The target was a SpoIIAA-like protein from Hymenobacter, with this sequence: MRQQFQNPTGTTFLITEFDQQNNWIYNNWQGLLTMENIQQGSYGILDIIQQSQCPYLLTDNTHLLGSWKHGNDWLEKVWIPQALAAGMTYYAHVKAPGVFGQASVEDMHLRVGSRLPLQLFDEMEDAVAWLREMQALDAKNQGPVSLI

The starting design was a 94-residue minibinder: SELTEDERFIVELYQASEELDEMLVEGRPLEEVKKFASKYPKSVAHAILNLYVAPSDDMDRVLDEVEEEYDVRMKRIGGESNARERRERRRARR

Co-folded model of the target and the binder:
Amino acid sequence: MRQQFQNPTGTTFLITEFDQQNNWIYNNWQGLLTMENIQQGSYGILDIIQQSQCPYLLTDNTHLLGSWKHGNDWLEKVWIPQALAAGMTYYAHVKAPGVFGQASVEDMHLRVGSRLPLQLFDEMEDAVAWLREMQALDAKNQGPVSLI
Amino acid sequence: SELTEDERFIVELYQASEELDEMLVEGRPLEEVKKFASKYPKSVAHAILNLYVAPSDDMDRVLDEVEEEYDVRMKRIGGESNARERRERRRARR
């Protein structure tokens, strides 16, 4: 399950994919996003959540430019409730560089508070390590089987 | 102090924004906007073109944030900014 979203000018702004080998949904946002980009891309991610039933999201924002704060009200009020209802449980967010990406994600964090298990990372490898830790904890909680 | 890559992107997009808005109001064909955009680095050119083909209220939202971000950057370095006057001129054209 993989979707690629392009502007009418042919530039890609999102790749979203269920990574079956790693058991997470990988989202790679790119460039300066319009509101239409955010809505179309986010519904694409929701489709992947619903089809895969995967609760682990890895969102790579390292290639974003400028602010995406204009999408945060819609994300908080419309998308996040639907994603949670569909089974999203762990959301690892690798931050865009610079102050403008940081301001966008800080605004989102203030809006959602504890309702979204959003974890912010500066580096991809730290996000991956956190998701693997969550997967390991979930595997222990699913059964009483002793693993030696 | 020197601008980061992220800051340079915002400054250049901000500088392009007034002419971009004028081109939109005038209804300039996309090919002329592509020539205009080609004067800028690739990341800025892609943003210009994405904004031009977006719904106009979507362009306004993004440009408002670009102008706000430019003002924040200018305040941090103790510089002066005329971004408020430029935003007011842009809105008056529409």

Every structure and every change in binding here came from a computer model, and none was measured.

Round one tried V53D+E65R+E69F. The binder's V53, in helix 3, rested against target P8 and T9, while in helix 4, E65 hydrogen-bonded to target S67 and H70 and E69 lay against target F100. The trio was predicted to impair binding severely. No reliable bound arrangement emerged, so the blame could not be divided, although both charging a nonpolar contact and reversing the charge of a hydrogen-bonding residue were plausible costs.

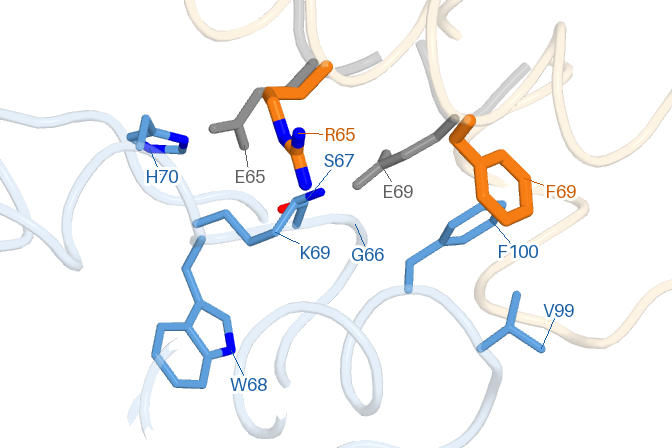
E65R+E69F overlaid on the starting pose near target S67, H70 and F100, with old side chains in gray, new ones in orange and target residues in blue. In every panel, a dashed line is a polar contact in that particular model; the text counts only contacts that most of the models share.

Round two applied N50S+V62R+R76K to the starting design. N50, in helix 3, touched target N7 and hydrogen-bonded to N37 and the L32 backbone. In helix 4, V62 met target L32 and H70, and R76 grazed target V99. Predicted binding was again badly impaired, and the binder could not be placed with confidence. A long, charged arginine beside the target's leucine was one suspect among the three swaps.

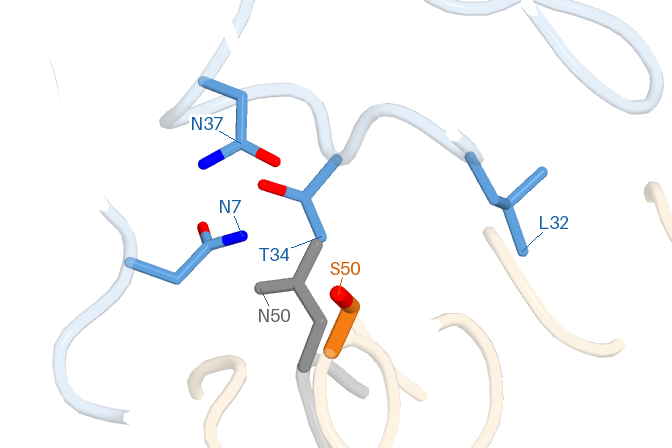
N50S overlaid on the starting pose, among target N7, L32, T34 and N37.

Next came A47F+D58I. The small A47 of helix 3 sat against target L32, and D58 of helix 4 hydrogen-bonded to target T34 and the backbone of M35 and E36. The pair was predicted to impair binding greatly. The binder settled in a different position, with F47 on target L65, G66 and F100, and I58 on target L32 and T34. The ring may have been too large for alanine's space, and an isoleucine side chain could not replace aspartate's hydrogen bonds.

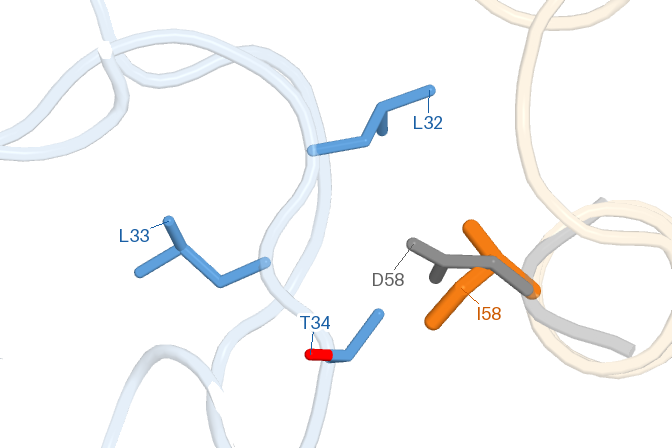
D58I near target L32, L33 and T34, with the old binder overlaid on the new pose.

Round four made a single swap, V62I, adding one carbon to the side chain that touched target L32 and H70. Predicted binding was essentially unchanged, and the starting design remained the incumbent. I62 kept those partners and reached target T34, and binder F9 picked up target G66. However, binder D58 lost its hydrogen bonds to target T34 and E36, which perhaps offset the extra packing.

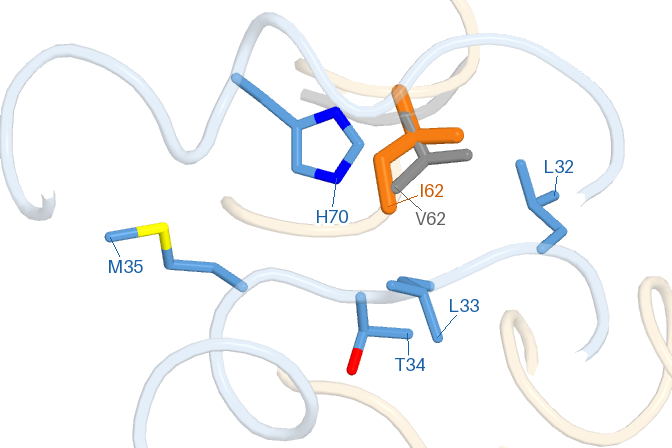
V62I beside target L32, T34 and H70.

Round five moved to helix 1 with F9E, replacing a ring that lay across target L32 and L65. This swap alone was predicted to impair binding drastically. The model found no dependable complex. Most likely the two leucines needed a hydrophobic partner, since a carboxylate buried against them would give up water and gain no hydrogen bonds in return.

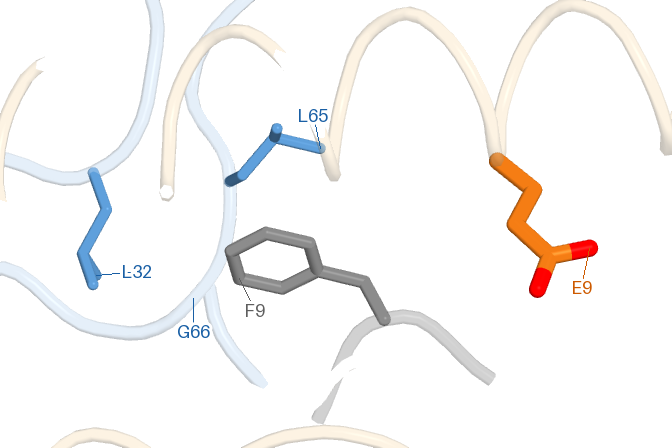
F9E overlaid on the starting pose, next to target L32, L65 and G66.

In round six, N50R replaced the asparagine that touched target N7 and bonded to N37 and the L32 backbone. The prediction was a large impairment of binding. With no trustworthy pose to inspect, the reason remained an inference: arginine was probably too long, or its charge too costly, for a site that had held a compact, neutral amide.

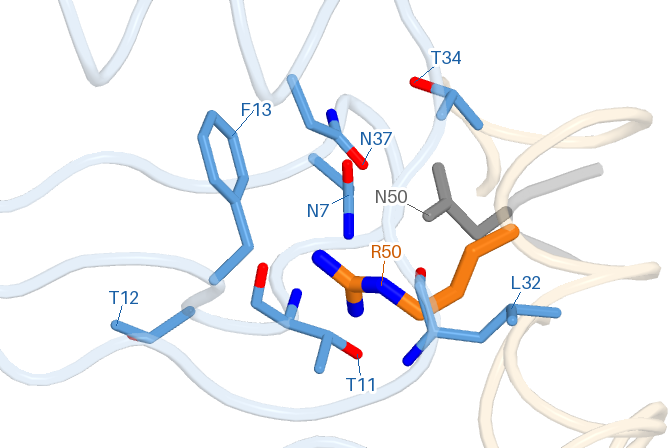
N50R overlaid on the starting pose, surrounded by target N7, T11, L32 and N37.

Round seven tested S43V, at a helix 3 serine that only brushed target L65. Binding was predicted to be heavily impaired, and no convincing placement was found. So faint a contact did not explain so large an effect.

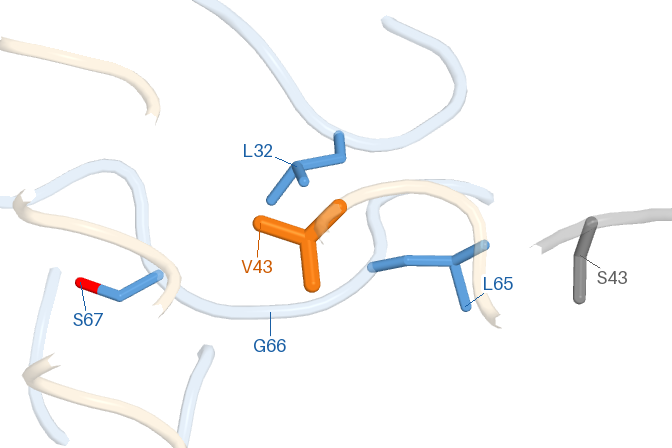
S43V overlaid on the starting pose, near target L32, L65, G66 and S67.

Round eight altered one face of helix 3 with H46L+A47L+N50H. H46 had leaned on target T11, A47 on target L32, and N50 had bonded to target L32 and N37. Together the swaps were predicted to impair binding sharply. The bound geometry was left uncertain. Larger residues at binder positions 47 and 50 may have held the helix away from the target, though none of these swaps was tested alone.

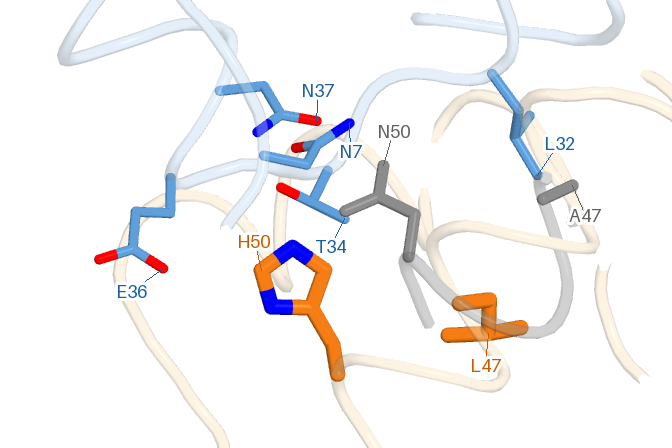
A47L+N50H overlaid on the starting pose, by target N7, L32, T34 and N37.

Round nine changed only the histidine resting on target T11, through H46D. This was predicted to improve binding, and the variant became the incumbent. D46 still touched T11, but its neighbors shifted. Binder N50 traded its hydrogen bonds with target L32 and N37 for bonds to T9 and T11, binder P55 met target E36, and binder D58 lost its bond to target T34. A shorter, acidic side chain may have let helix 3 sit more comfortably against this threonine-bearing loop.

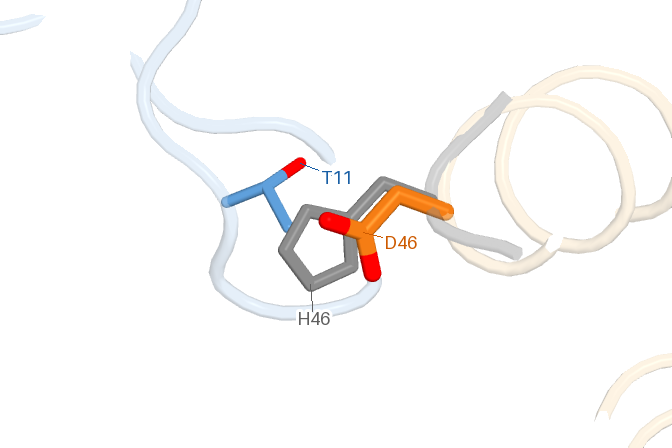
H46D next to target T11.

Round ten added A16G+E22K+E69L to that design. A16 and E22, in helix 1, had no lasting contact with the target, while E69 now hydrogen-bonded to target S67 and lay against S67 and F100. Predicted binding improved, and all three swaps were carried forward. L69 touched only F100, and binder P55 let go of target E36. Leucine was a reasonable partner for an aromatic ring, but the helix 1 swaps could also have contributed indirectly.

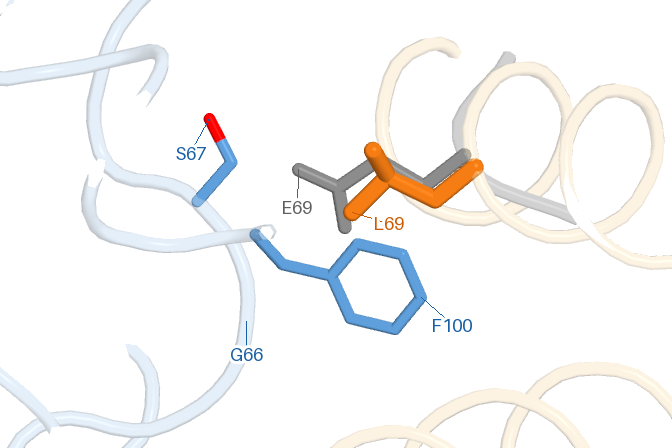
E69L beside target G66, S67 and F100.

Round eleven combined E19T+L69H, changing a helix 1 glutamate with no steady target partner and the leucine on target F100. The pair was predicted to impair binding, so the incumbent stood. H69 touched target S67 and F100, and binder L51, A54 and V62 gained contacts with target L32, T34 and H70, respectively. These additions did not account for the decline, a reminder that a busier interface need not be a better one.

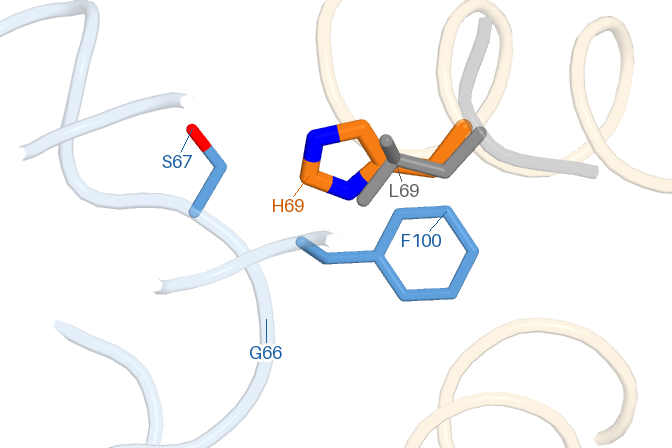
L69H with target G66, S67 and F100.

The swaps in round twelve were L49Y+D58L. L49, in helix 3, skimmed target T9, while D58 lay against target T34 and M35 and bonded to the backbone of M35 and E36. A severe impairment of binding was predicted, with no reliable pose. As in round three, a hydrophobic residue at binder position 58 removed a side chain able to accept backbone hydrogen bonds. That was a likely cost, although each time another swap came with it.

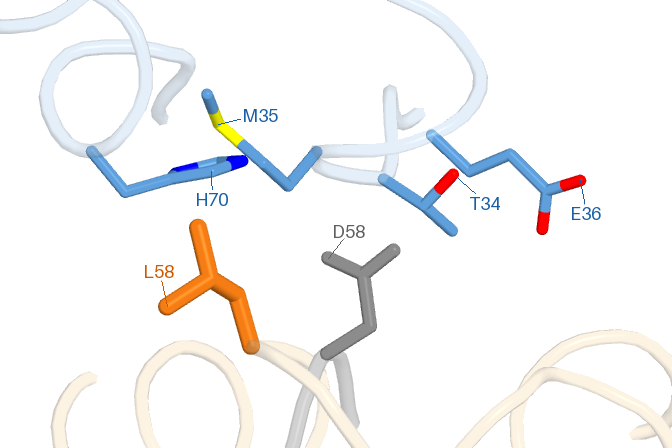
D58L near target T34, M35, E36 and H70.

Round thirteen brought E18D+S43D+V53A. E18, in helix 1, made no consistent target contact, S43 grazed target L65, and V53 nestled against target P8 and T9. The set was predicted to impair binding greatly. D43 still only grazed L65, and A53 scarcely reached P8 and T9. Binder N50 lost its bond to target T9, and binder E7 lost a contact with target F100. Trimming the valine plausibly loosened the hold on that loop, though the change at position 43, sensitive in round seven, may also have mattered.

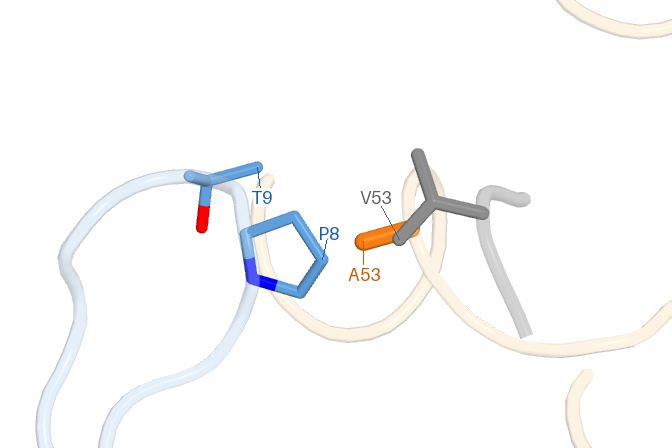
V53A facing target P8 and T9.

Round fourteen tried V62M, at a valine that in this incumbent rested on target L32. Predicted binding was strongly impaired. M62 touched target L32 and L33, and binder N50 gained a bond to target N7. In helix 1, however, D6 lost target G98 and its hydrogen bond to the V99 backbone, and E7 lost target F100. Since isoleucine had been tolerated, methionine's longer reach may have tilted the binder away from that loop.

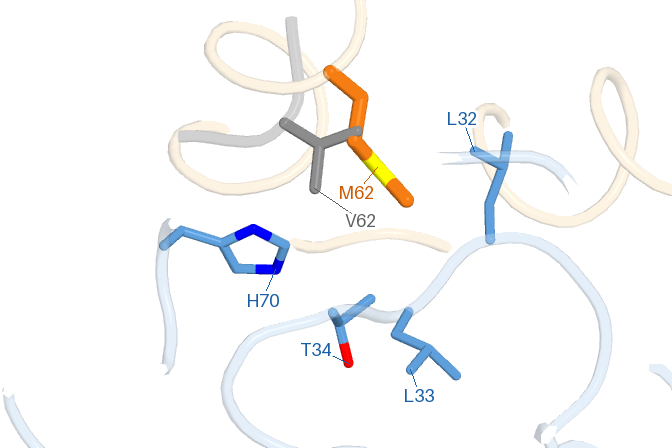
V62M among target L32, L33, T34 and H70.

In round fifteen, E7W+A47V enlarged two binder residues, the first lying on target F100 and the second on target L32. This was predicted to impair binding by a wide margin, and the complex could not be modelled with confidence. Every variant that enlarged A47 had now fared badly, suggesting little room against L32, although none changed that alanine alone.

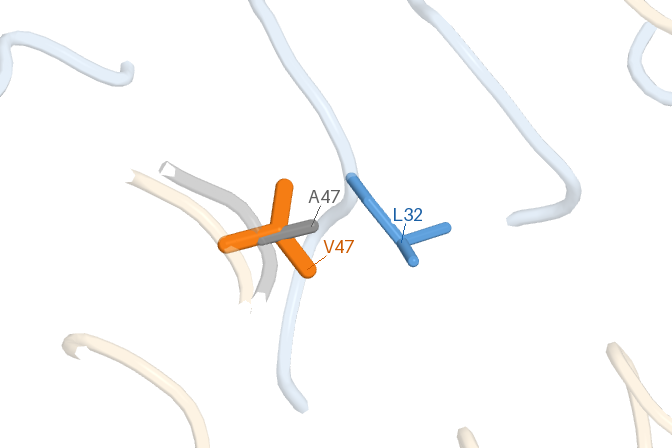
A47V opposite target L32.

Round sixteen made L69E+R73V in helix 4. L69 touched target F100, and R73, one turn further along, had no stable target contact. The pair was predicted to improve binding and gave the new incumbent. Both the restored E69 and the new V73 lay against F100. Binder N50 left target T9 and T11 to hydrogen-bond with N7, N37 and the L32 backbone. Extra nonpolar cover for the ring was an attractive explanation, but the two swaps were not separated.

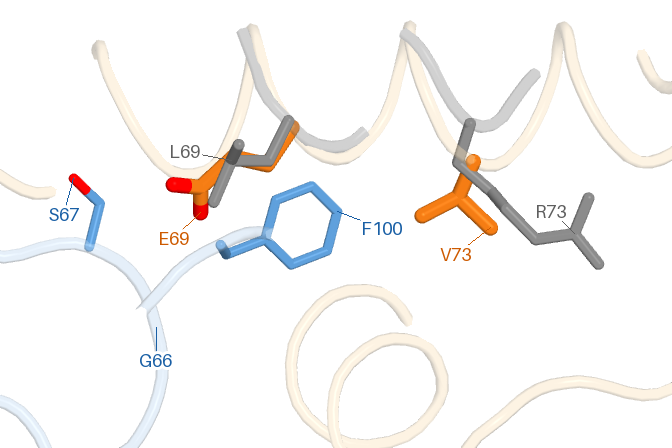
L69E+R73V near target G66, S67 and F100.

Round seventeen tested N50L+E65Y. N50 held the bonds to target N7, L32 and N37, and E65 those to target S67 and H70. Predicted binding stayed about level, and the incumbent was kept. L50 rested on target N7 and T34, Y65 spread over target S67, K69 and H70, and binder L51 lost target L32. Packing apparently could stand in for the hydrogen bonds, at least in this combination.

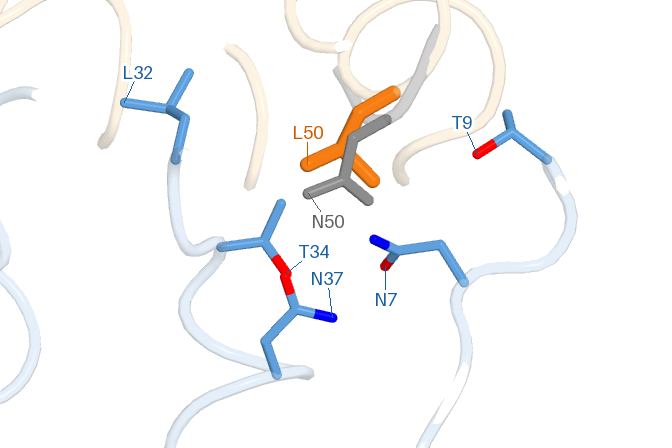
N50L amid target N7, T9, L32, T34 and N37.

Round eighteen tried F9I+D46T+N50T. F9 spanned target L32 and L65, D46 touched target T11, and N50 bonded to target N7, L32 and N37. The three swaps were predicted to impair binding severely. I9 reached only L65, T46 stayed on T11, and T50 kept only N7. Positions 9 and 50 had thus both let go of target L32, which may explain much of the loss.

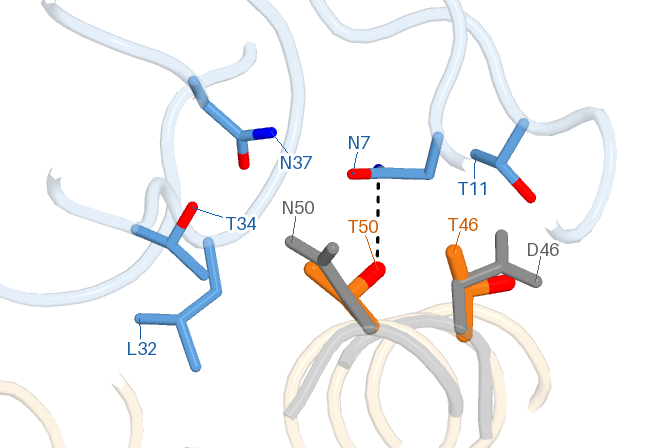
D46T+N50T with target N7, T11, L32, T34 and N37.

The best design overall was the incumbent from round sixteen, which differed from the start by A16G+E22K+H46D+R73V and had this sequence: SELTEDERFIVELYQGSEELDKMLVEGRPLEEVKKFASKYPKSVADAILNLYVAPSDDMDRVLDEVEEEYDVVMKRIGGESNARERRERRRARR

Together those swaps were predicted to improve binding greatly, and the interface was modelled with confidence.

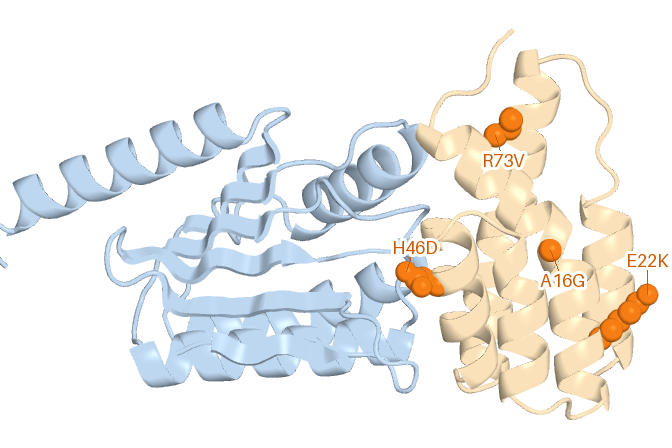
The whole final complex, with the target in pale blue, the binder in pale orange and the side chains that differ from the start as orange spheres.

The predictions favored a binder that covered two hydrophobic areas of the target. Around target L32 and L65, that meant an aromatic ring at binder position 9, a small alanine at 47, leucine at 51, and valine or isoleucine at 62. Around target F100, the best design gathered I10, E69, V72 and V73, while its D6 also bonded to the target's V99 backbone.

Along the target loop from N7 to T11, the predictions favored aspartate at binder position 46, asparagine at 50 and valine at 53. In helix 4 they favored D58 for the backbone of target M35 and E36, and E65 for target S67 and H70, although leucine at 50 paired with tyrosine at 65 did about as well. They argued directly against glutamate at binder position 9, valine at 43, arginine at 50 and methionine at 62. On the weaker evidence of combined swaps, they also discouraged enlarging A47, shrinking or charging V53, and making D58 hydrophobic.